The target was an ASCH domain-containing protein.

Target sequence: MIMADLHLNLKKEYFDAIKAGTKKYEYRKVTPYWSKRLEHPHYINIILKCGYPRSDDQERIIKRRFVGWHKETITHPHFGNKPVEVYAIHVGEIPKEE

Starting minibinder sequence: QSPYDNDKDIEEVLEQLEEEGLEEIDEDFDRELLESALEAITRIIRENPNAPASFLRRARRTRRRLRRKLRNQ

Computed backbone of the complex, before any changes:
């Protein structure tokens, strides 16, 4: 059984906020594509990318422990301010000690 | 260092571009991300001339779709 990493390609603004620790969750609409990737597979790490960088562009790639996700309902102008169900994917660092 | 790791990354990028780029919540920043995606797919096509024909057809279709999306932004 092969364990994999989850890859997220992000806008620079969101990547920078995640790197700084001010953004803890990244959102994706509930779709067949994201349900397939999130609801069954087990991941070891989450790989956060600023845009679509080459694999050797280390400044644009952050590797973190994969924690998980939860569903929630949000309202966003892009969707006509209608409620939309999303996956809220945890992208923050896990505290090492209490 | 495995060439399969590079091939897996390329296929993963293509799959994400085929789906993920259409579902962004914040459309004001979709242009910069789409431009980055277009640059990436263009490079993938140029750097992998010996990839399977089916892969190259998908990649070129995705490139056309990204170009259309940028024009419609």
């Amino acid at each position: 059984m092969i364990m994999a990493d989850l890859h997220l390609n992000l806008k620079k603004e969101y990547f920078d906020a995640i790197k700084a620790g001010t953004k803890k969750y990244e959102y994706r609409k509930v779709t067949p594509y994201w349900s397939k990737r999130l609801e069954h597979p087990h991941y070891i790490n989450i790989i956060l990318k600023c845009g679509y960088p080459r694999s050797d562009d280390q400044e644009r790639i952050i590797k973190r422990r994969f924690v998980g996700w939860h569903k929630e309902t949000i309202t966003h102008p892009h969707f006509g301010n209608k409620p939309v169900e999303v996956y809220a994917i945890h992208v923050g660092e896990i505290p090492k000690e209490e | 260092q495995s060439p399969y790791d590079n091939d897996k990354d390329i296929e993963e990028v293509l799959e994400q571009l085929e789906e993920e780029g259409l579902e962004e919540i914040d459309e004001d920043f979709d242009r910069e991300l789409l431009e980055s995606a277009l640059e990436a797919i263009t490079r993938i096509i140029r750097e992998n001339p010996n990839a399977p024909a089916s892969f190259l057809r998908r990649a070129r279709r995705t490139r056309r779709r990204l170009r259309r999306k940028l024009r419609n932004q």

All structures, gains, losses and neutral effects reported here were computed rather than measured.

## Design 1: K8F, Q16E

Together, K8F and Q16E left predicted binding about unchanged, and the starting design remained the current lead. Neither lysine nor phenylalanine at binder loop position 8 made a stable contact. The pose shifted, and position 16, in helix 1, exchanged a hydrogen bond to the backbone of target H7 for packing against target Y33.

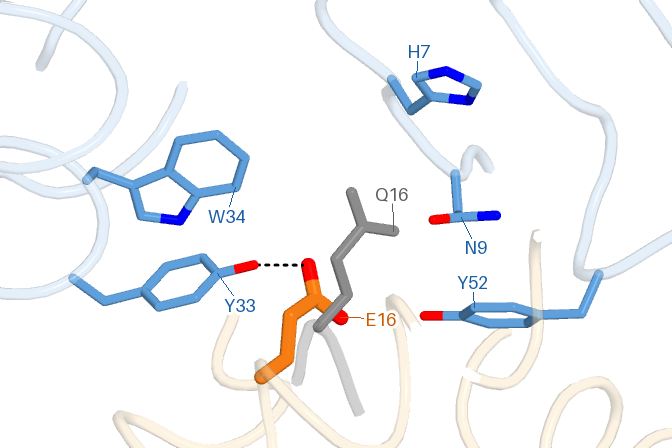
Q16E near target H7, Y33 and Y52, with the old side chain gray, the new one orange and target residues blue. Only one of the repeated predictions is pictured each time, with dashes for its possible hydrogen bonds; the discussion ignores those that don't recur across predictions.

## Design 2: E15Y, E19Y, D30Y

The E15Y/E19Y/D30Y variant's predicted engagement faded sharply. In the current lead, binder E15 formed a salt bridge with target R37, E19 lay against target Y33, and loop residue D30 grazed target K11. With bulky aromatics replacing these acids, the binder could not be placed reliably, and no single substitution could be blamed.

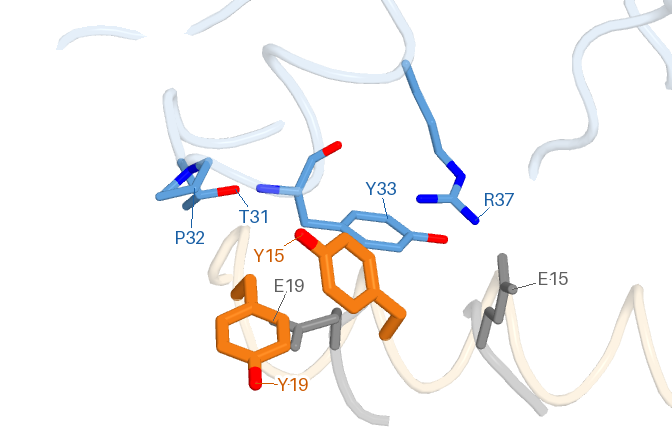
E15Y and E19Y, overlaid on the earlier pose, near target Y33 and R37.

## Design 3: Q16E

On its own, Q16E kept predicted affinity about level and was not retained. Glutamate lacks the hydrogen-donating amide of glutamine, and the bond to the backbone of target H7 again gave way to contact with target Y33, apparently an even trade.

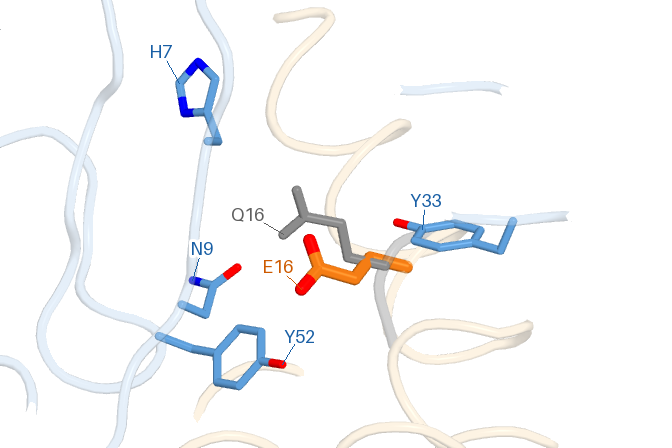
Q16E with target H7, N9, Y33 and Y52.

## Design 4: E24Y

Compared with the current lead, the binder carrying E24Y showed essentially no change in predicted affinity. The helix 1 glutamate had no stable partner, whereas tyrosine rested against target R28, and binder D26 gained a hydrogen bond to target H78. These added contacts brought no evident benefit, and the substitution was dropped.

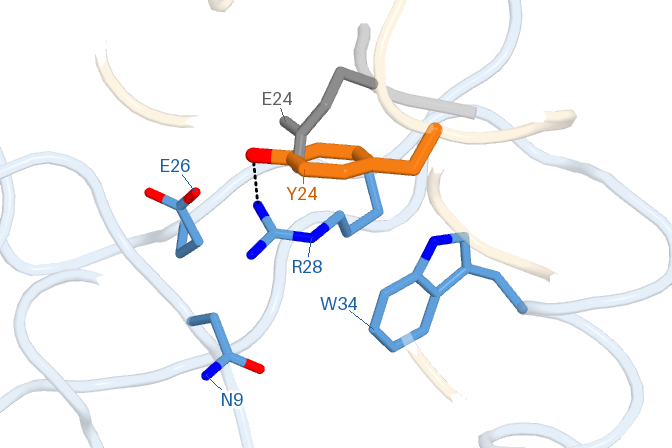
E24Y near target R28 and W34, with the old binder overlaid on the new pose.

## Design 5: E15D

The E15D variant was predicted to bind about as well as the current lead, which stayed in place. The shorter aspartate kept the charge but lost the salt bridge to target R37, suggesting that this pairing contributed little here.

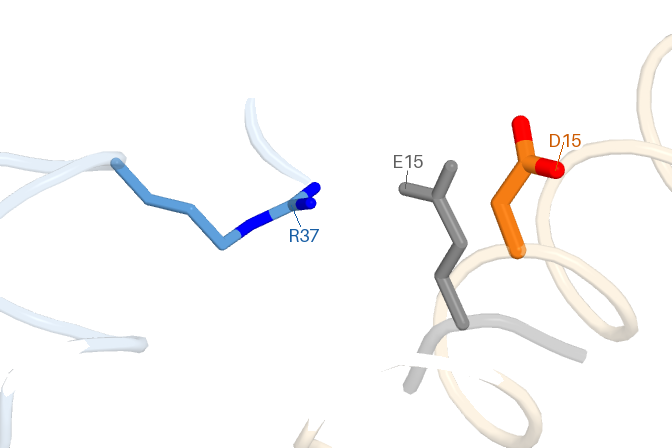
E15D beside target R37.

## Design 6: E20F

With E20F, predicted binding improved, and the variant became the current lead. The helix 1 glutamate had grazed target N9, W34 and Y52, while phenylalanine only brushed Y52. As the pose shifted, binder E27 gained a backbone hydrogen bond to target H78, and binder L33 met target K11. The benefit may have come from this repositioning, or from removing a charge beside aromatic residues.

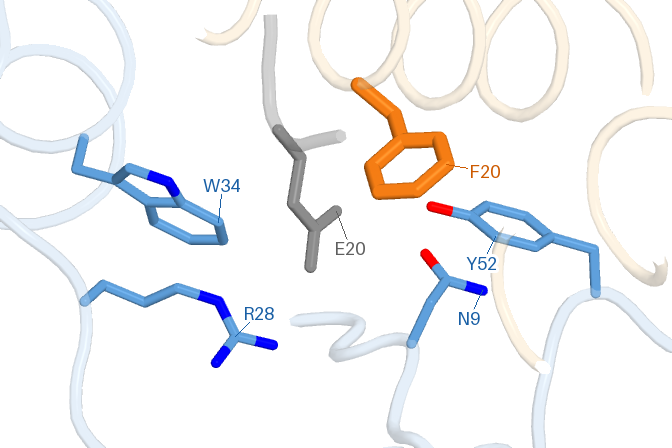
E20F among target N9, R28, W34 and Y52.

## Design 7: L17V

L17V weakened predicted binding and was set aside. Both side chains contacted target Y52 from helix 1, but the pose moved, separating binder E27 from target H78 and F79, and binder D30 from target K11. The shorter valine may have kept its contact at the expense of these others.

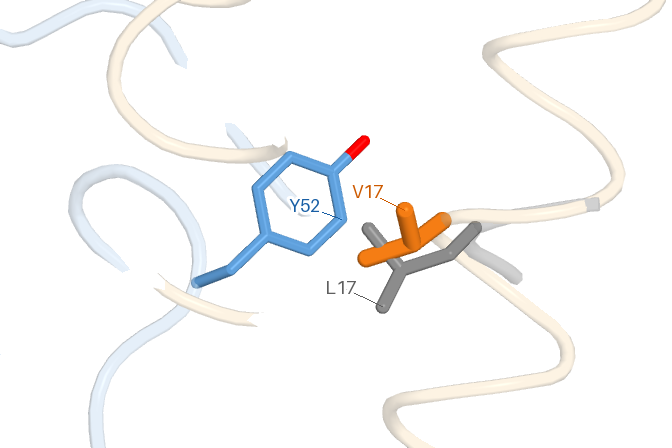
L17V beside target Y52.

## Design 8: S36D

The S36D variant's modelled engagement remained steady, so the current lead was kept. Aspartate preserved the hydrogen bond from this helix 2 position to the backbone of target Y52 and added a salt bridge to target R60. The cost of stripping water from the charges may have offset their attraction.

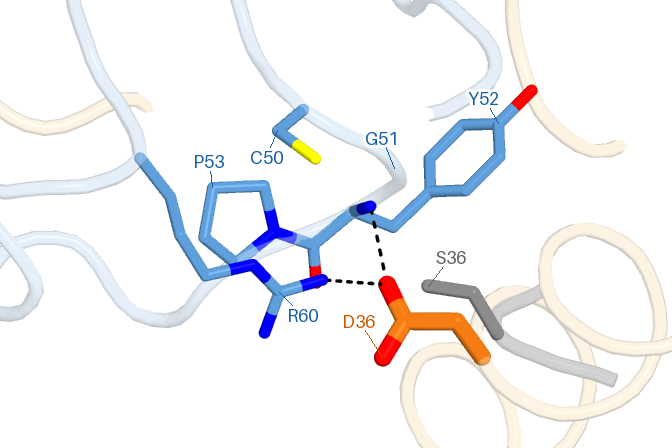
S36D with target Y52, P53 and R60.

## Design 9: K8F, E32D

Combining K8F and E32D raised predicted affinity, and both were carried forward. Unlike the unengaged lysine, binder F8 nestled among target H7, K49, R54, S55 and I61, whose nonpolar portions could suit an aromatic ring. Position 32, in helix 2, lost a marginal contact with target K12. In the shifted pose, binder I25 reached target Y27, K29 and V86, while binder E27 lost its hydrogen bond to target H78. F8 seemed the likelier contributor, although it had found no partner in design 1.

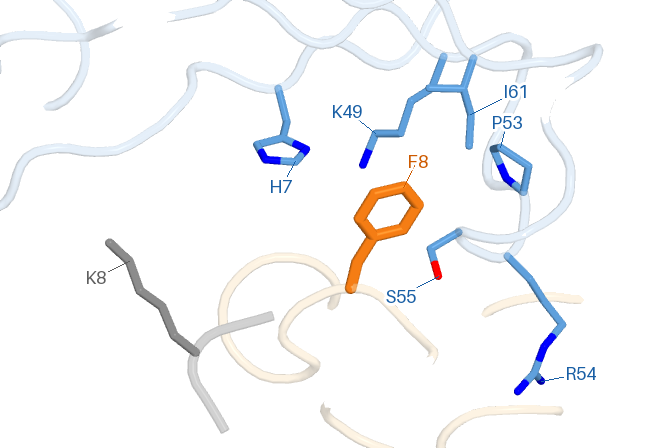
K8F among target H7, K49, R54, S55 and I61, with the old binder overlaid on the new pose.

## Design 10: Q16I, L17F

Relative to the current lead, the binder carrying Q16I and L17F showed a large loss of predicted affinity. No dependable pose emerged. Isoleucine could not replace the glutamine's hydrogen bond to target H7, and phenylalanine may have crowded target Y52, but the two effects were not separated.

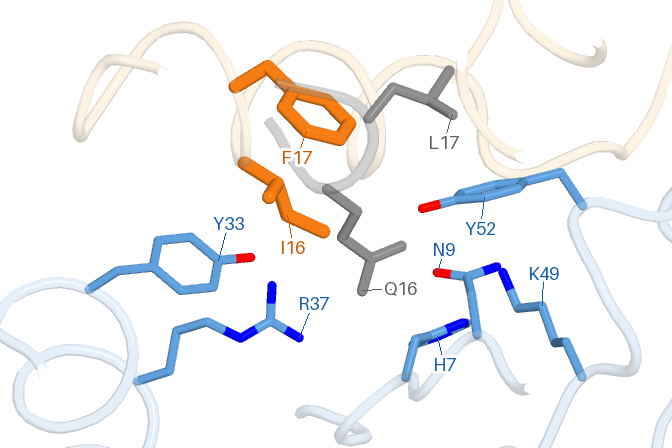
Q16I and L17F near target H7, N9 and Y52.

## Design 11: P3A, Q16E, L17V

The P3A/Q16E/L17V variant was predicted to bind better and became the current lead. Loop position 3 had no stable contact before or after. Position 16 traded its bond to target H7 for packing against target N9 and Y52, and V17 maintained contact with Y52. Elsewhere, binder E12 lost a salt bridge to target R37, and binder F20 left target Y52. Q16E alone had been neutral and L17V unfavorable, so the gain probably depended on the combination or on earlier substitutions. The contacts did not explain it.

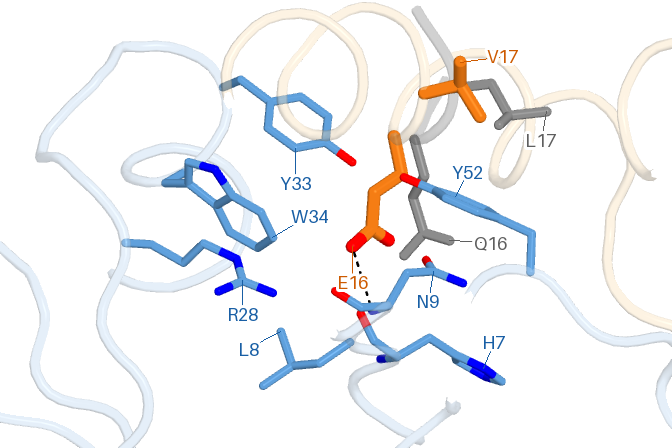
Q16E and L17V with target H7, N9, W34 and Y52.

## Design 12: D32E

With D32E, predicted binding held steady, and D32 was retained. The longer glutamate lay against target K12, which aspartate only skimmed. Because undoing E32D cost nothing evident, this result supported K8F as the source of the gain in design 9.

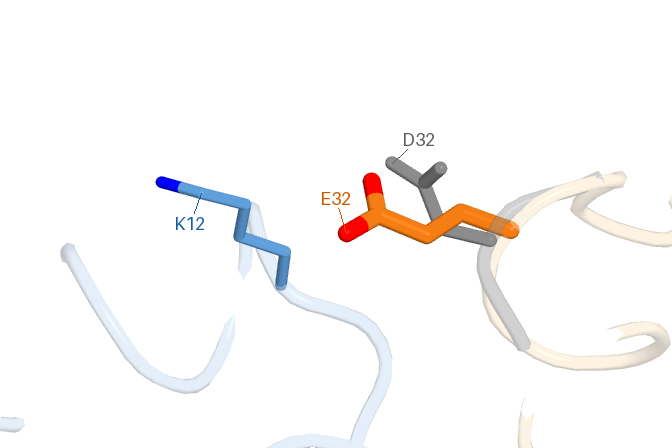
D32E beside target K12.

## Design 13: V13A

V13A greatly weakened predicted binding. The helix 1 valine had touched target Y52 only lightly, and alanine made no stable contact. The pose shifted, however, parting binder F8 from target K49 and R54 and breaking the backbone hydrogen bond from binder N6 to target S55. Valine's bulk may have helped hold the neighboring loop against the target.

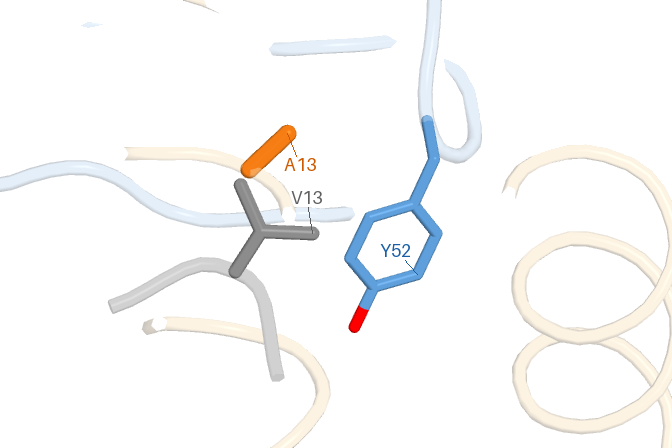
V13A beside target Y52.

## Design 14: E16K, E23D

The E16K/E23D variant's computed engagement fell steeply, and its placement became uncertain. Binder E16 had rested against target N9 and Y52, while E23, further along helix 1, had grazed target K29. Charge reversal near a surface rich in lysine and arginine was a plausible cause, though E23D could also have contributed.

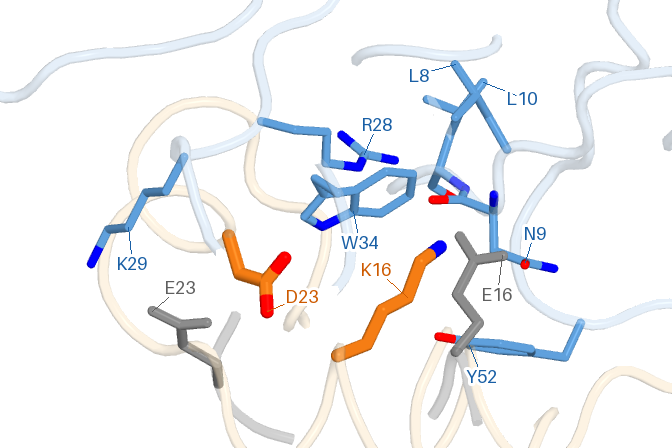
E16K and E23D, overlaid on the earlier pose, near target N9, K29 and Y52.

## Design 15: E16Y, F20D

Introducing E16Y and F20D lowered predicted affinity severely. In the current lead, binder F20 lay against target R28 and W34, both good partners for an aromatic ring. Aspartate merely brushed target T31, and Y16 kept only slight contact with target Y52. The binder shifted and lost loop contacts at N6 and F8, possibly because helix 1 no longer fitted.

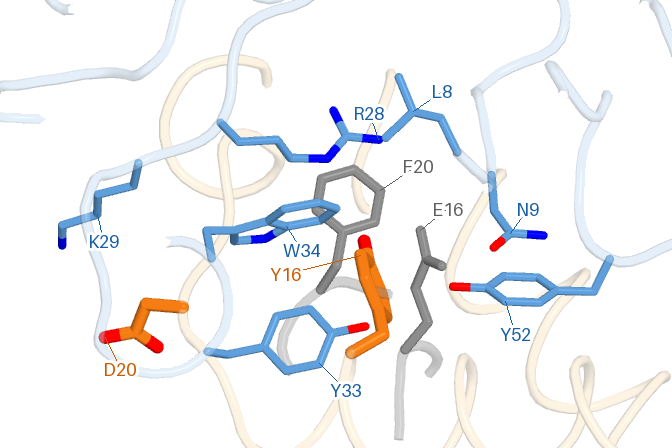
E16Y and F20D with target N9, R28, W34 and Y52.

## Design 16: E15I, F20D, G21D

Against the current lead, the binder carrying E15I, F20D and G21D showed a large drop in predicted affinity. I15 could not form the salt bridge to target R37, D20 exchanged aromatic packing for a hydrogen bond to target Y52, and D21 lost glycine's faint contact with that tyrosine. The pose moved and loop contacts again suffered, so the new polar bond appeared to be poor compensation.

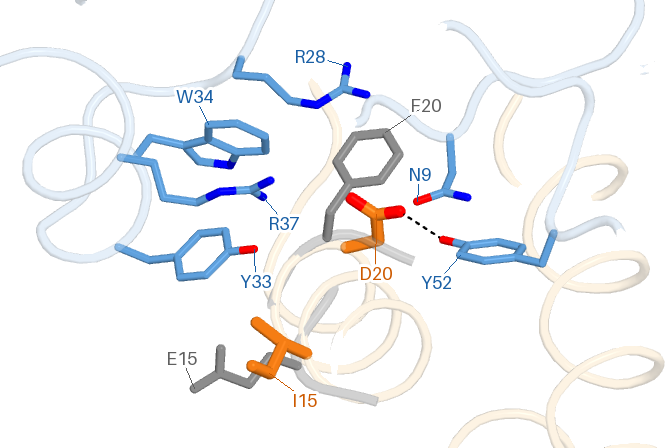
E15I and F20D near target R28, W34, R37 and Y52.

## Design 17: E12N, E15L, F20Y

The E12N/E15L/F20Y variant was predicted to bind far worse. Binder N12 and L15 only skimmed target Y33, and the salt bridge to target R37 disappeared. Y20 contacted target W34 but not R28. In the altered pose, binder E16 left target N9 and Y52 for Y33. Removing two acids may also have reduced attraction to this basic surface.

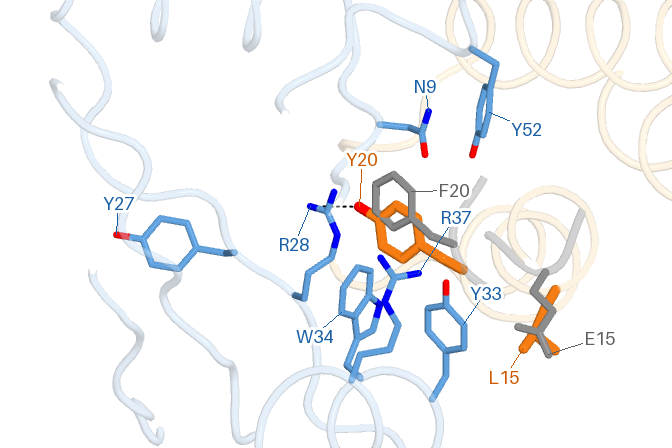
E15L and F20Y with target R28, Y33, W34 and R37.

## Design 18: E15I, E19V, F20Y

With E15I, E19V and F20Y, predicted binding worsened. Binder I15 gave up the salt bridge to target R37 and lay against target Y33, as did V19, like the glutamate before it. Y20 kept target R28 but lost W34. Nonpolar contact with Y33 apparently did not make up for the lost charges or the altered ring fit.

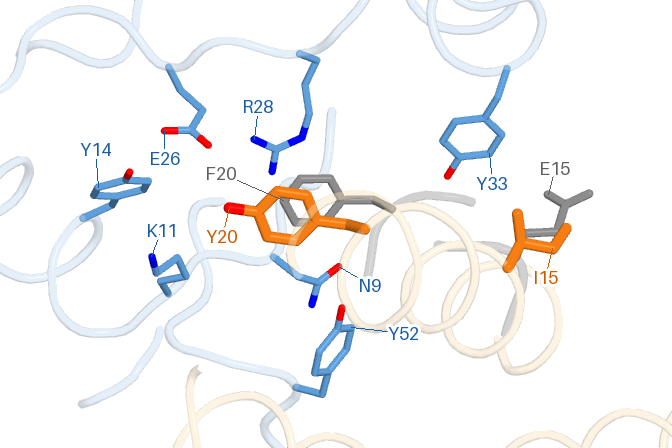
E15I and F20Y near target R28, Y33 and Y52.

## Design 19: E15N, D28M, L33D

Together, E15N, D28M and L33D greatly weakened predicted binding and left no trustworthy pose. Binder E15 and loop residue D28 had formed salt bridges with target R37 and K11, respectively, which neutral side chains cannot do. L33D placed a charge where helix 2 had met the ring of target Y52. Any of these changes could have contributed.

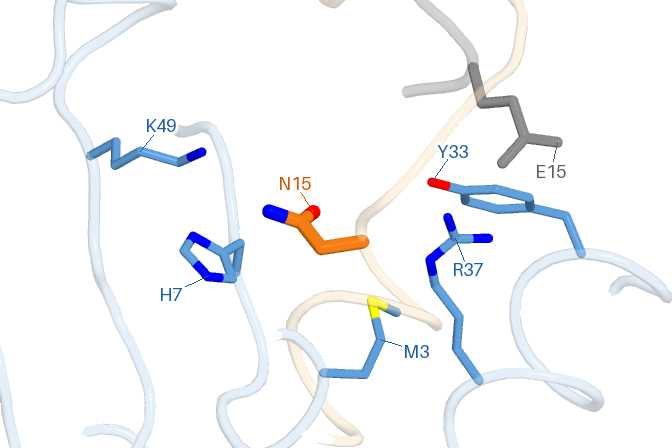
E15N, overlaid on the earlier pose, near target Y33 and R37.

## Final design and target preferences

Design 11 was the best overall and was predicted to bind far better than the start. It carried P3A, K8F, Q16E, L17V, E20F and E32D, and its interface was modelled with confidence.

Final sequence: QSAYDNDFDIEEVLEEVEEFGLEEIDEDFDRDLLESALEAITRIIRENPNAPASFLRRARRTRRRLRRKLRNQ

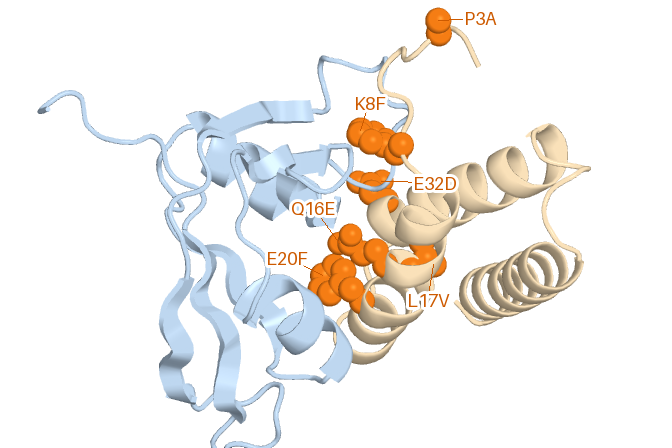
The final complex, with the target pale blue, the binder pale orange and side chains that differ from the start as orange spheres.

The predictions favored phenylalanine at two binder positions: 8, among target H7, K49, R54, S55 and I61, and 20, against target R28 and W34. Target Y52 was met by nonpolar binder residues V17, L33 and A37, and its backbone by a hydrogen bond from serine or aspartate at 36. Valine was strongly preferred to alanine at 13, whereas E16 and V17 were favored only in combination with other substitutions.

Around this core, the favored binder paired E15, E24, E27, D28 and E47 with target lysines and arginines, although an individual salt bridge could be lost or added with little predicted effect. The predictions argued against shrinking V13 and, less directly because these changes came in groups, against removing several acids at once, lysine or bulky nonpolar residues at 16, phenylalanine at 17, aspartate or tyrosine at 20, and aspartate at 33.